# Recognition of a DUF1398 family protein by a helical minibinder

The surface covered by the binder belongs to a DUF1398 family protein from Bacillaceae. It consists of strands bearing aromatic and aliphatic side chains, bordered by helices and loops. The 93-residue binder meets it mainly through its third and fourth helices. All structures and binding effects here are computed, and none is measured.

Target sequence: MLDELSQRGINEYEIEVATGQATYKGVYKEFKTDSQVNLVVSDNFNRKKVLAAIANISLPFLAFLQEIAEAGIVSYRVLIQEKKVLYLGARGEEIEEQLKI

Starting binder: MTEEKKEFVKAAFEILKEPDEGERIEAIKDLVKVLKKMKKDKAQKRIVNQLIENLEEVVGNPYAVGFILMTIVEILVDDAEAFDKLAEFVKSQ

Here is the predicted structure of the unmutated complex.
Amino acid sequence: MLDELSQRGINEYEIEVATGQATYKGVYKEFKTDSQVNLVVSDNFNRKKVLAAIANISLPFLAFLQEIAEAGIVSYRVLIQEKKVLYLGARGEEIEEQLKI
Amino acid sequence: MTEEKKEFVKAAFEILKEPDEGERIEAIKDLVKVLKKMKKDKAQKRIVNQLIENLEEVVGNPYAVGFILMTIVEILVDDAEAFDKLAEFVKSQ
């Protein structure tokens, strides 16, 4: 695991919205944190509500998870090299957010 | 690398060097002060603030702390030498 950290850096991490569990992904190995919560993800994907949560940059992490869980997001991935965040709904819905540059 | 980025990397090392969880919590506060001075867009600010909250959640696990700090360095500092030095320190623990 540590050798992968030295080798190529961290390419992305993924958050499971229902649990807050993070998976940090290097080239050959990943590290997964413990669950923090047990949220219910809505069956109803709501793009407007996702965008509203994203715009509220002051939300604490668990409050952010609650907002996007209610909006139907099951997970999101921070793609560090691509400078973007992908939010995923249960039926393949996607919202992309740019990390500036 | 800018002075703010150098200061951030130094603050990250101070967290990793602390063997005591209580002292590590205090060191994170110093890192947050440096973060507030660094230029970030809105998405970076939200993402980094969330990573800091997760850093605090895993503060008792120095390995997890190392992963999150290196993630923030990749996002904000984007300097291979700084990342490699942190990674070697984490590996040596």

Each variant is made from, and compared with, the best design so far, called the reference. Edited positions always belong to the binder.

## 1. Position 67

With isoleucine in place of Phe67, the design is predicted to bind better. In the fourth helix, phenylalanine lies against target Met1, Leu5, Ile10 and Phe31. Isoleucine keeps the last two and adds target Tyr24, Gly26 and Val27. The binder shifts, and its Gln50 trades a hydrogen bond with target Tyr76 for one with Tyr13. The smaller hydrophobic side chain may let the helix settle differently against the strands. This variant becomes the reference.

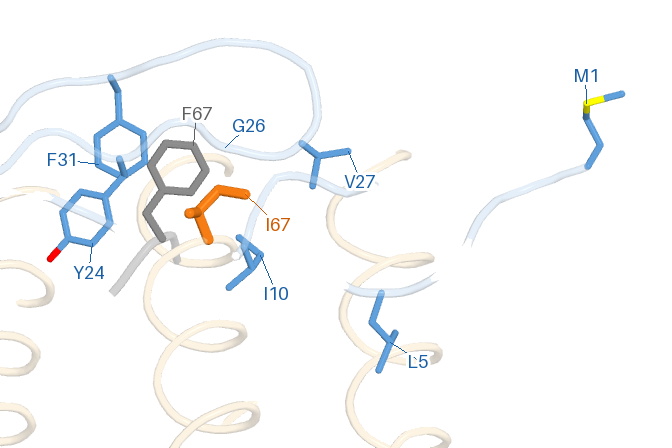
Isoleucine (orange) in place of Phe67 (gray), with target residues in blue, including Ile10, Tyr24 and Phe31. Dashes in these pictures mark polar contacts in a single prediction; only those that persist from model to model count as bonds in the text.

## 2. Positions 42, 78 and 91

Tryptophan in place of both Lys42 and Asp78, with leucine in place of Lys91, scores below the reference. Trp42 keeps the contact with target Ile57, while Trp78 and Leu91 firm up marginal contacts with target Lys83 and Tyr28. Binder Tyr63, however, loses its hold on that tyrosine. The added hydrophobic bulk brings no net gain, though no single edit can be blamed.

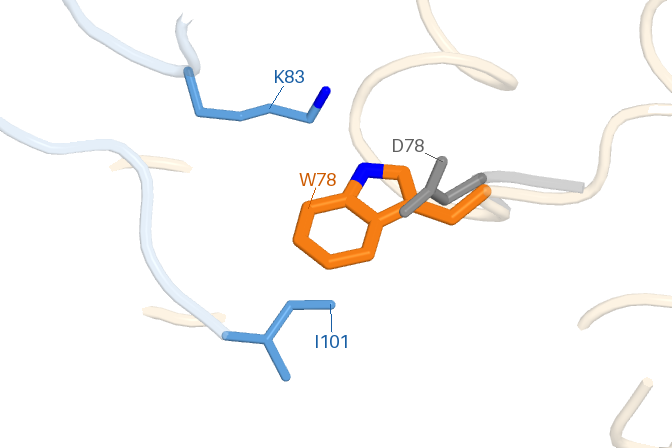
Tryptophan in place of Asp78, with target Lys83 and Ile101.

## 3. Position 45

The calculation disfavors glutamine in place of Lys45. In the third helix, lysine only grazes target Ile57, whereas glutamine rests against it. Elsewhere, binder Tyr63 loses hydrogen bonds to the backbone of target Val27 and Tyr28, which may outweigh the local gain.

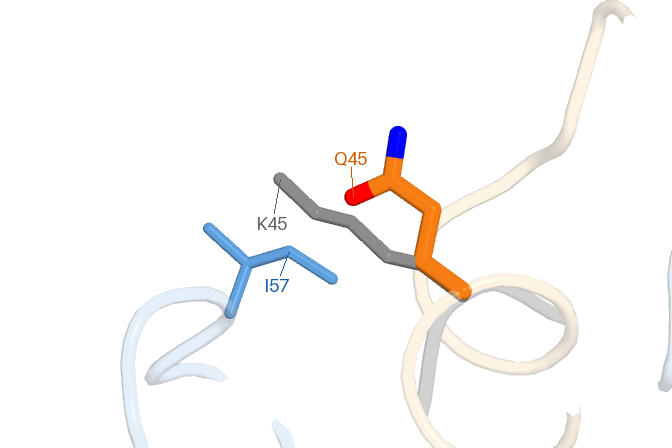
Glutamine in place of Lys45, with target Ile57.

## 4. Positions 46, 54 and 93

Phenylalanine in place of Arg46, threonine in place of Asn54 and arginine in place of Gln93 make the design far less likely to bind, by the model. Arg46 lies against target Phe64, forms a salt bridge with Glu97, and hydrogen-bonds to Tyr87 and the Ile54 backbone. Phenylalanine offers only nonpolar contacts, with target Phe64, Val85 and Leu99. Thr54 retains a hydrogen bond to target Tyr24, and position 93 stays clear of the interface. The lost arginine network is the likeliest cause, though it is not isolated here.

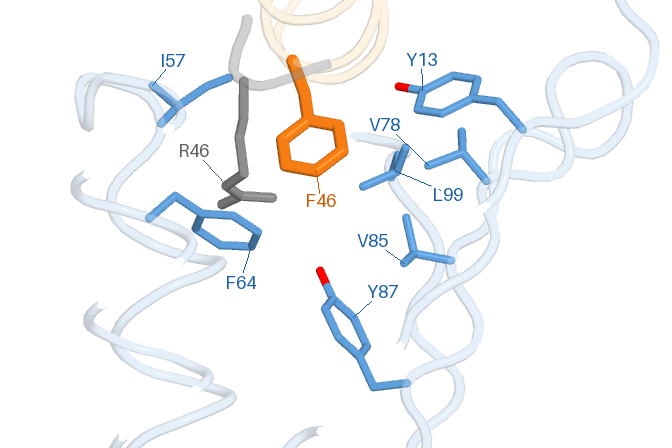
Phenylalanine in place of Arg46, with target Phe64, Val85, Tyr87 and Leu99.

## 5. Position 46

Leucine in place of Arg46 scores far below the reference. The model finds no reliable placement for the binder. Leucine can neither donate side-chain hydrogen bonds nor pair with target Glu97, so this single edit suggests that arginine's long reach and charged tip anchor the third helix.

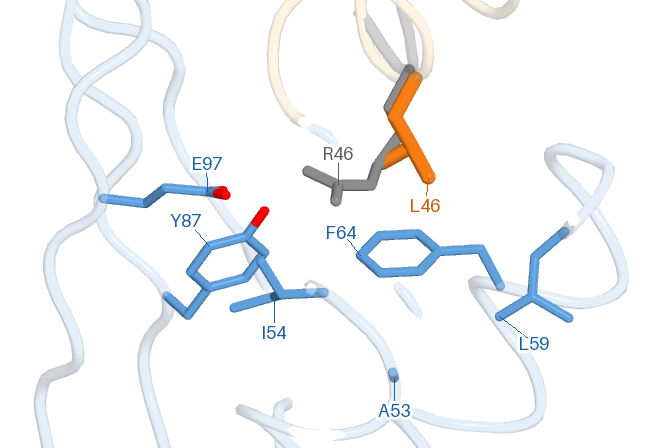
Leucine in place of Arg46, with target Ile54, Phe64, Tyr87 and Glu97.

## 6. Position 53

With lysine in place of Glu53, the design is predicted to bind much worse. Glutamate lies against target Phe61, whereas lysine makes no lasting contact, and binder Gln50 loses its hydrogen bond to target Tyr24. A new salt bridge between binder Glu74 and target Arg8 does not compensate. A flexible cation appears ill suited to this spot.

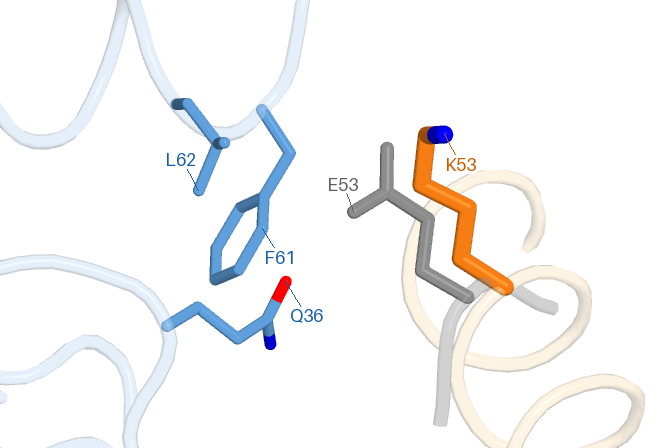
Lysine in place of Glu53, with target Gln36, Phe61 and Leu62.

## 7. Positions 47, 57 and 83

Threonine in place of Ile47, serine in place of Glu57 and valine in place of Phe83 are together strongly disfavored by the calculation. Ile47 fits against target Val78 and Val85, contacts that the smaller, more polar threonine loses. Ser57 gives up target Thr33 and Asp34, and Val83 touches target Arg8 instead of Ile10. All three side chains shrink, and the lost packing plausibly adds up.

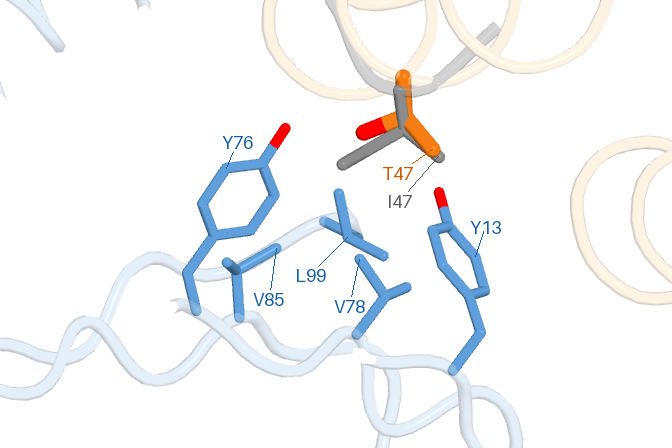
Threonine in place of Ile47, with target Tyr13, Val78, Val85 and Leu99.

## 8. Positions 42, 50 and 53

The design is far less likely to bind, by the model, with methionine in place of both Lys42 and Gln50 and glutamine in place of Glu53. No dependable binding arrangement emerges. In the reference, Lys42 touches target Ile57, Glu53 touches target Phe61, and Gln50 hydrogen-bonds to target Tyr13 and Tyr24. Methionine cannot replace those amide bonds, a plausible cause that the accompanying edits leave unproven.

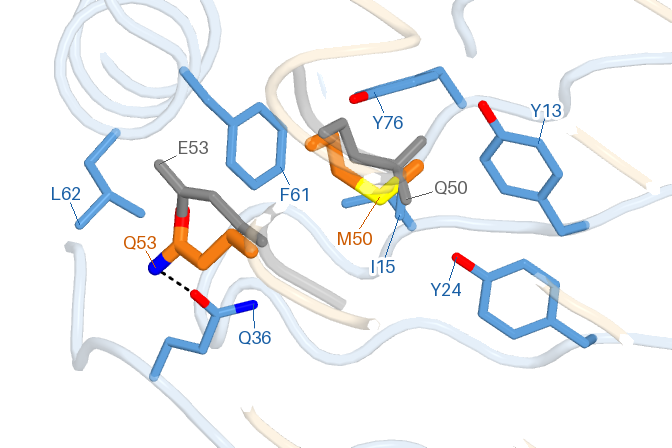
Methionine in place of Gln50 and glutamine in place of Glu53, with target Tyr13, Tyr24, Phe61 and Tyr76.

## 9. Position 74

Glutamine in place of Glu74 scores above the reference. This fourth-helix residue keeps its contact with target Ile80 but gives up a hydrogen bond to Gln81. The binder shifts, bringing its Arg46 against target Ile57 and letting its Glu53 hydrogen-bond to the backbone of target Phe61. A neutral amide may be easier than a carboxylate to accommodate beside an isoleucine. The edit is carried forward.

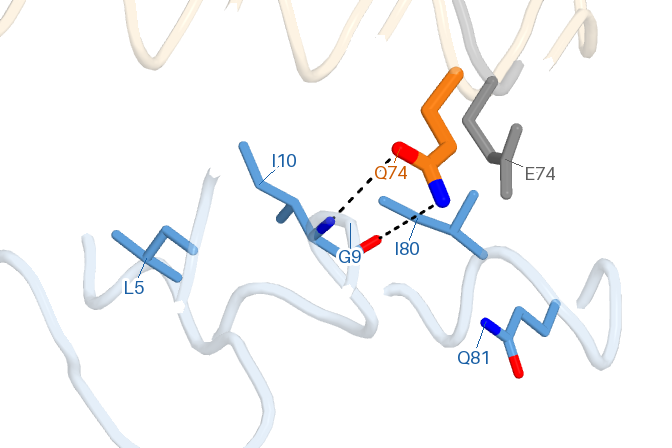
Glutamine in place of Glu74, with target Ile10, Ile80 and Gln81.

## 10. Positions 53, 57 and 83

Alanine in place of Glu53, aspartate in place of Glu57 and tyrosine in place of Phe83 yield a variant predicted to bind worse. Ala53 still touches target Phe61 but cannot hydrogen-bond to its backbone. Asp57 leaves target Gln36 for a backbone bond with Asp34, bringing like charges together. Tyr83 exchanges packing on target Gly9 and Ile10 for a bond to the Ile10 backbone. The binder shifts, and the new bonds apparently fail to repay these costs.

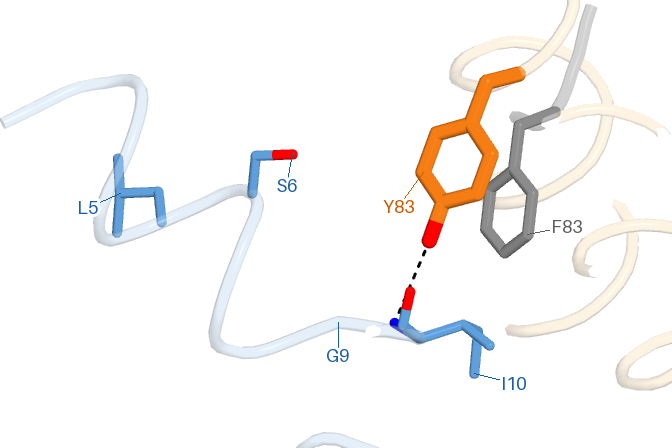
Tyrosine in place of Phe83, with target Gly9 and Ile10.

## 11. Positions 39, 46 and 78

The calculation strongly disfavors leucine in place of Lys39, aspartate in place of Arg46 and alanine in place of Asp78. The binder has no well-defined position on the target. Its loop residues Lys39 and Asp78 have only glancing contacts to lose, whereas Asp46 would remove the arginine network and bring a negative charge toward target Glu97. That reversal probably dominates, consistent with the other edits at position 46.

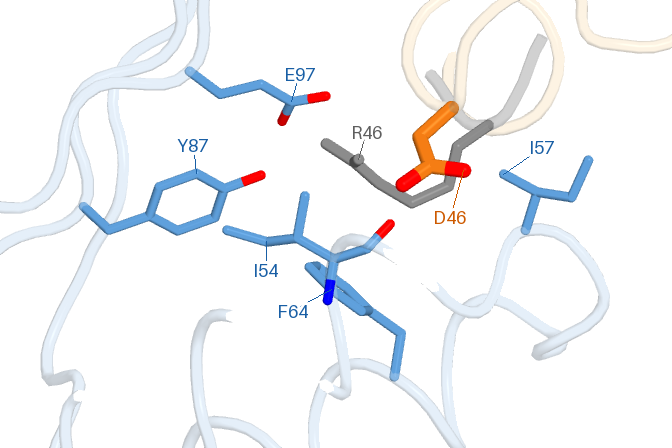
Aspartate in place of Arg46, with target Ile54, Phe64, Tyr87 and Glu97.

## 12. Positions 39, 61 and 91

With glycine in place of Lys39, glutamine in place of Asn61 and valine in place of Lys91, the variant scores far below the reference. Gly39 loses a faint contact with target Ile101, position 61 still only brushes target Phe31, and Val91 newly reaches target Tyr28. Binder Ile47 also parts from target Val85, but these modest changes do not explain so large a drop.

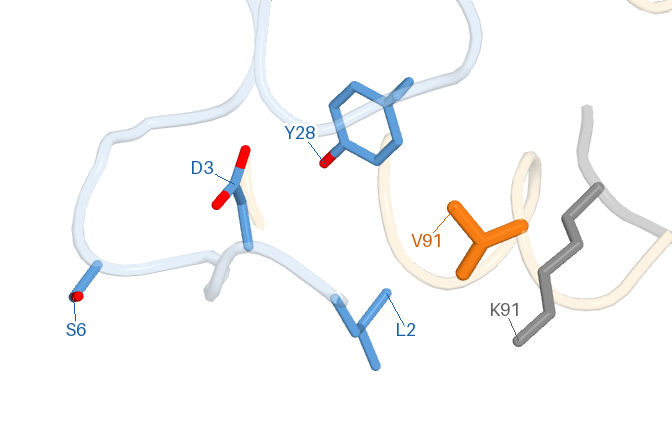
Valine in place of Lys91, with target Leu2, Asp3, Ser6 and Tyr28.

## 13. Position 57

Glutamine in place of Glu57 makes the design less likely to bind, by the model. The side chain moves from target Gln36 to Asp34, hydrogen-bonding to its backbone, while binder Glu53 loses its bond to target Phe61. Aspartate at position 57 makes a similar move in variant 10, so leaving target Gln36 may be costly regardless of charge.

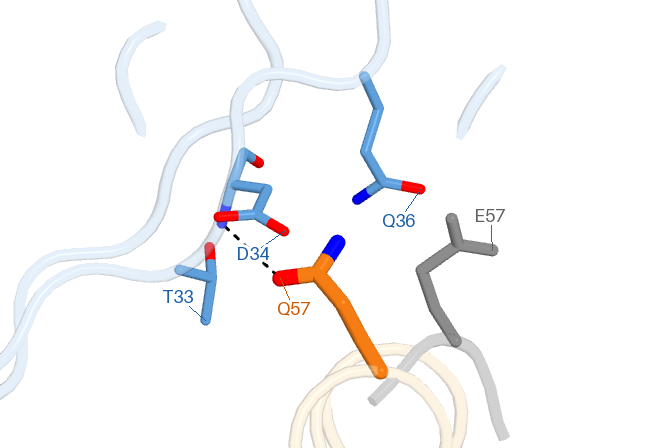
Glutamine in place of Glu57, with target Thr33, Asp34 and Gln36.

## 14. Position 51

Isoleucine in place of Leu51 is predicted to bind far worse. From the third helix, leucine nestles against target Tyr13 and Tyr24, while isoleucine hardly reaches either. Binder Ile47 also loses target Val85. Since the two side chains are isomers, shape is the likely issue: branching next to the backbone seems to leave too little bulk at the rings.

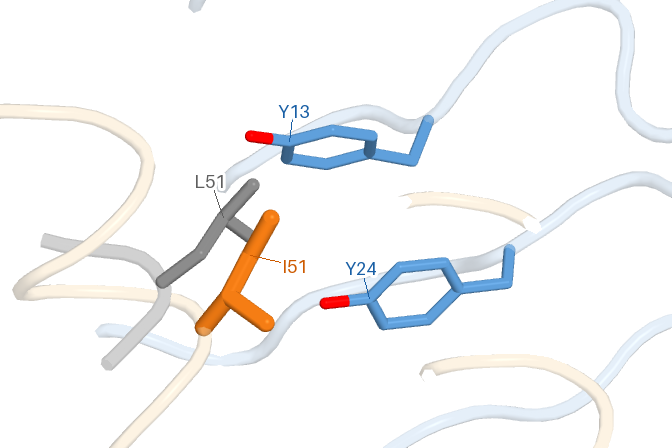
Isoleucine in place of Leu51, with target Tyr13 and Tyr24.

## 15. Positions 44, 47 and 67

Glutamate in place of Gln44, phenylalanine in place of Ile47 and methionine in place of Ile67 together score far below the reference. The model cannot place the binder with confidence. The original residues touch target Leu99, Val85, and Tyr24 with Phe31, respectively. A ring at position 47 may crowd the strands, but any of the edits could contribute.

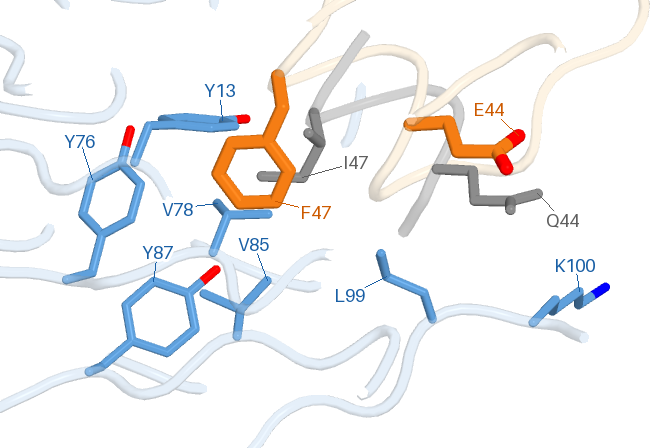
Phenylalanine in place of Ile47 and glutamate in place of Gln44, with target Val78, Val85 and Leu99.

## 16. Positions 41, 53 and 70

Threonine in place of Asp41, histidine in place of Glu53 and isoleucine in place of Met70 are together favored by the calculation. The loop residue at 41 moves its hydrogen bond from the backbone of target Lys100 to that of Leu99, and gains contact with Ile101. His53 gives up glutamate's backbone bond but lies against target Phe61 and Leu62 and hydrogen-bonds to Gln36. Ile70 loosens the contact with target Ile10. A polar ring plausibly suits the mixed surface at position 53, although credit cannot be divided. All three edits enter the reference.

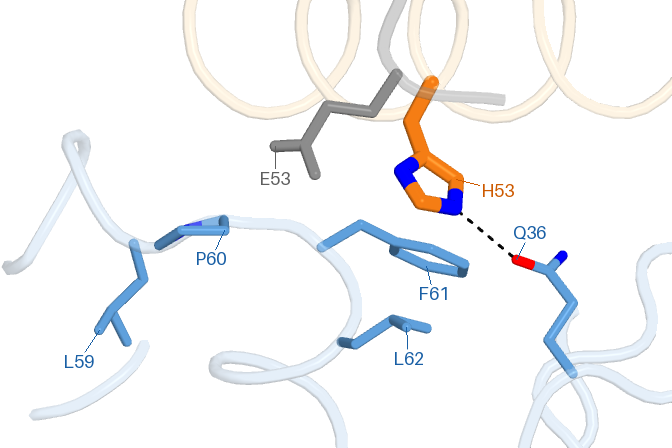
Histidine in place of Glu53, with target Gln36, Phe61 and Leu62.

## 17. Positions 57, 63 and 90

Phenylalanine in place of Glu57, lysine in place of Tyr63 and isoleucine in place of Val90 make the design more likely to bind, by the model. Phe57 keeps contact with target Gln36 and adds Asp34 without bringing a like charge to it. Lys63 trades a bond to the backbone of target Lys29 for packing on Leu2 and a salt bridge with Asp3. Ile90 reaches target Ser6, where valine has no stable partner. Better engagement of the target's N-terminal helix may help, but the edits are tested only together. All three are kept.

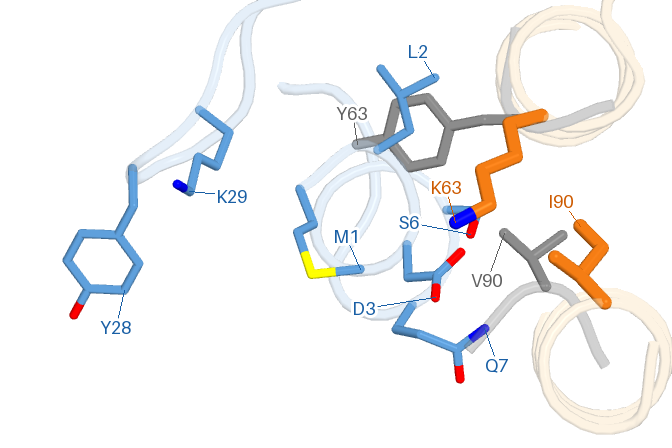
Lysine in place of Tyr63 and isoleucine in place of Val90, with target Leu2, Asp3, Ser6 and Lys29.

## What the target wants from a binder

The best design overall combines the edits of variants 1, 9, 16 and 17, and is predicted to bind far better than the starting design.

Final binder: MTEEKKEFVKAAFEILKEPDEGERIEAIKDLVKVLKKMKKTKAQKRIVNQLIHNLEFVVGNPKAVGIILITIVQILVDDAEAFDKLAEFIKSQ

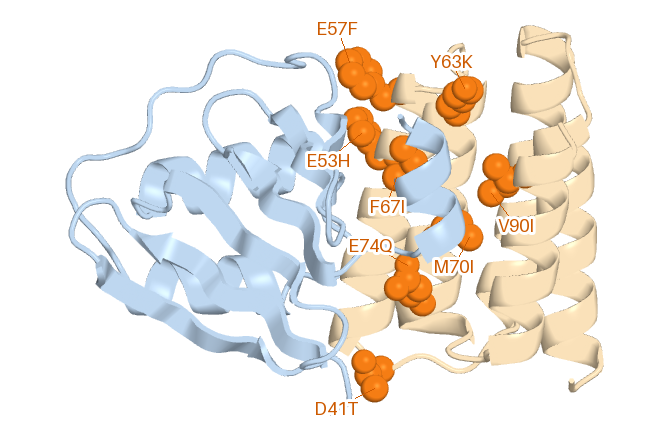
The whole final complex, with the target pale blue, the binder pale orange and the side chains that differ from the start as orange spheres.

The predictions favor a polar anchor beside closely fitted aliphatic side chains. Binder Arg46 joins target Glu97, Tyr87 and the Ile54 backbone. Binder Leu51 and Ile67, each supported by a single-edit comparison, cover the area around target Tyr13, Tyr24 and Phe31. A neutral amide is preferred to an acid at binder position 74.

Evidence from combined edits is less certain. It favors keeping binder Ile47 against target Val85 and binder Gln50 within reach of the target's tyrosines. It also supports rings at binder positions 53 and 57 near target Gln36, and lysine at 63 opposite target Asp3.

The calculations argue against hydrophobic or acidic replacements for Arg46, isoleucine at 51, lysine at 53, and glutamine at 45 or 57. They also caution against resizing Ile47 or adding hydrophobic bulk at the rim merely to gain contacts.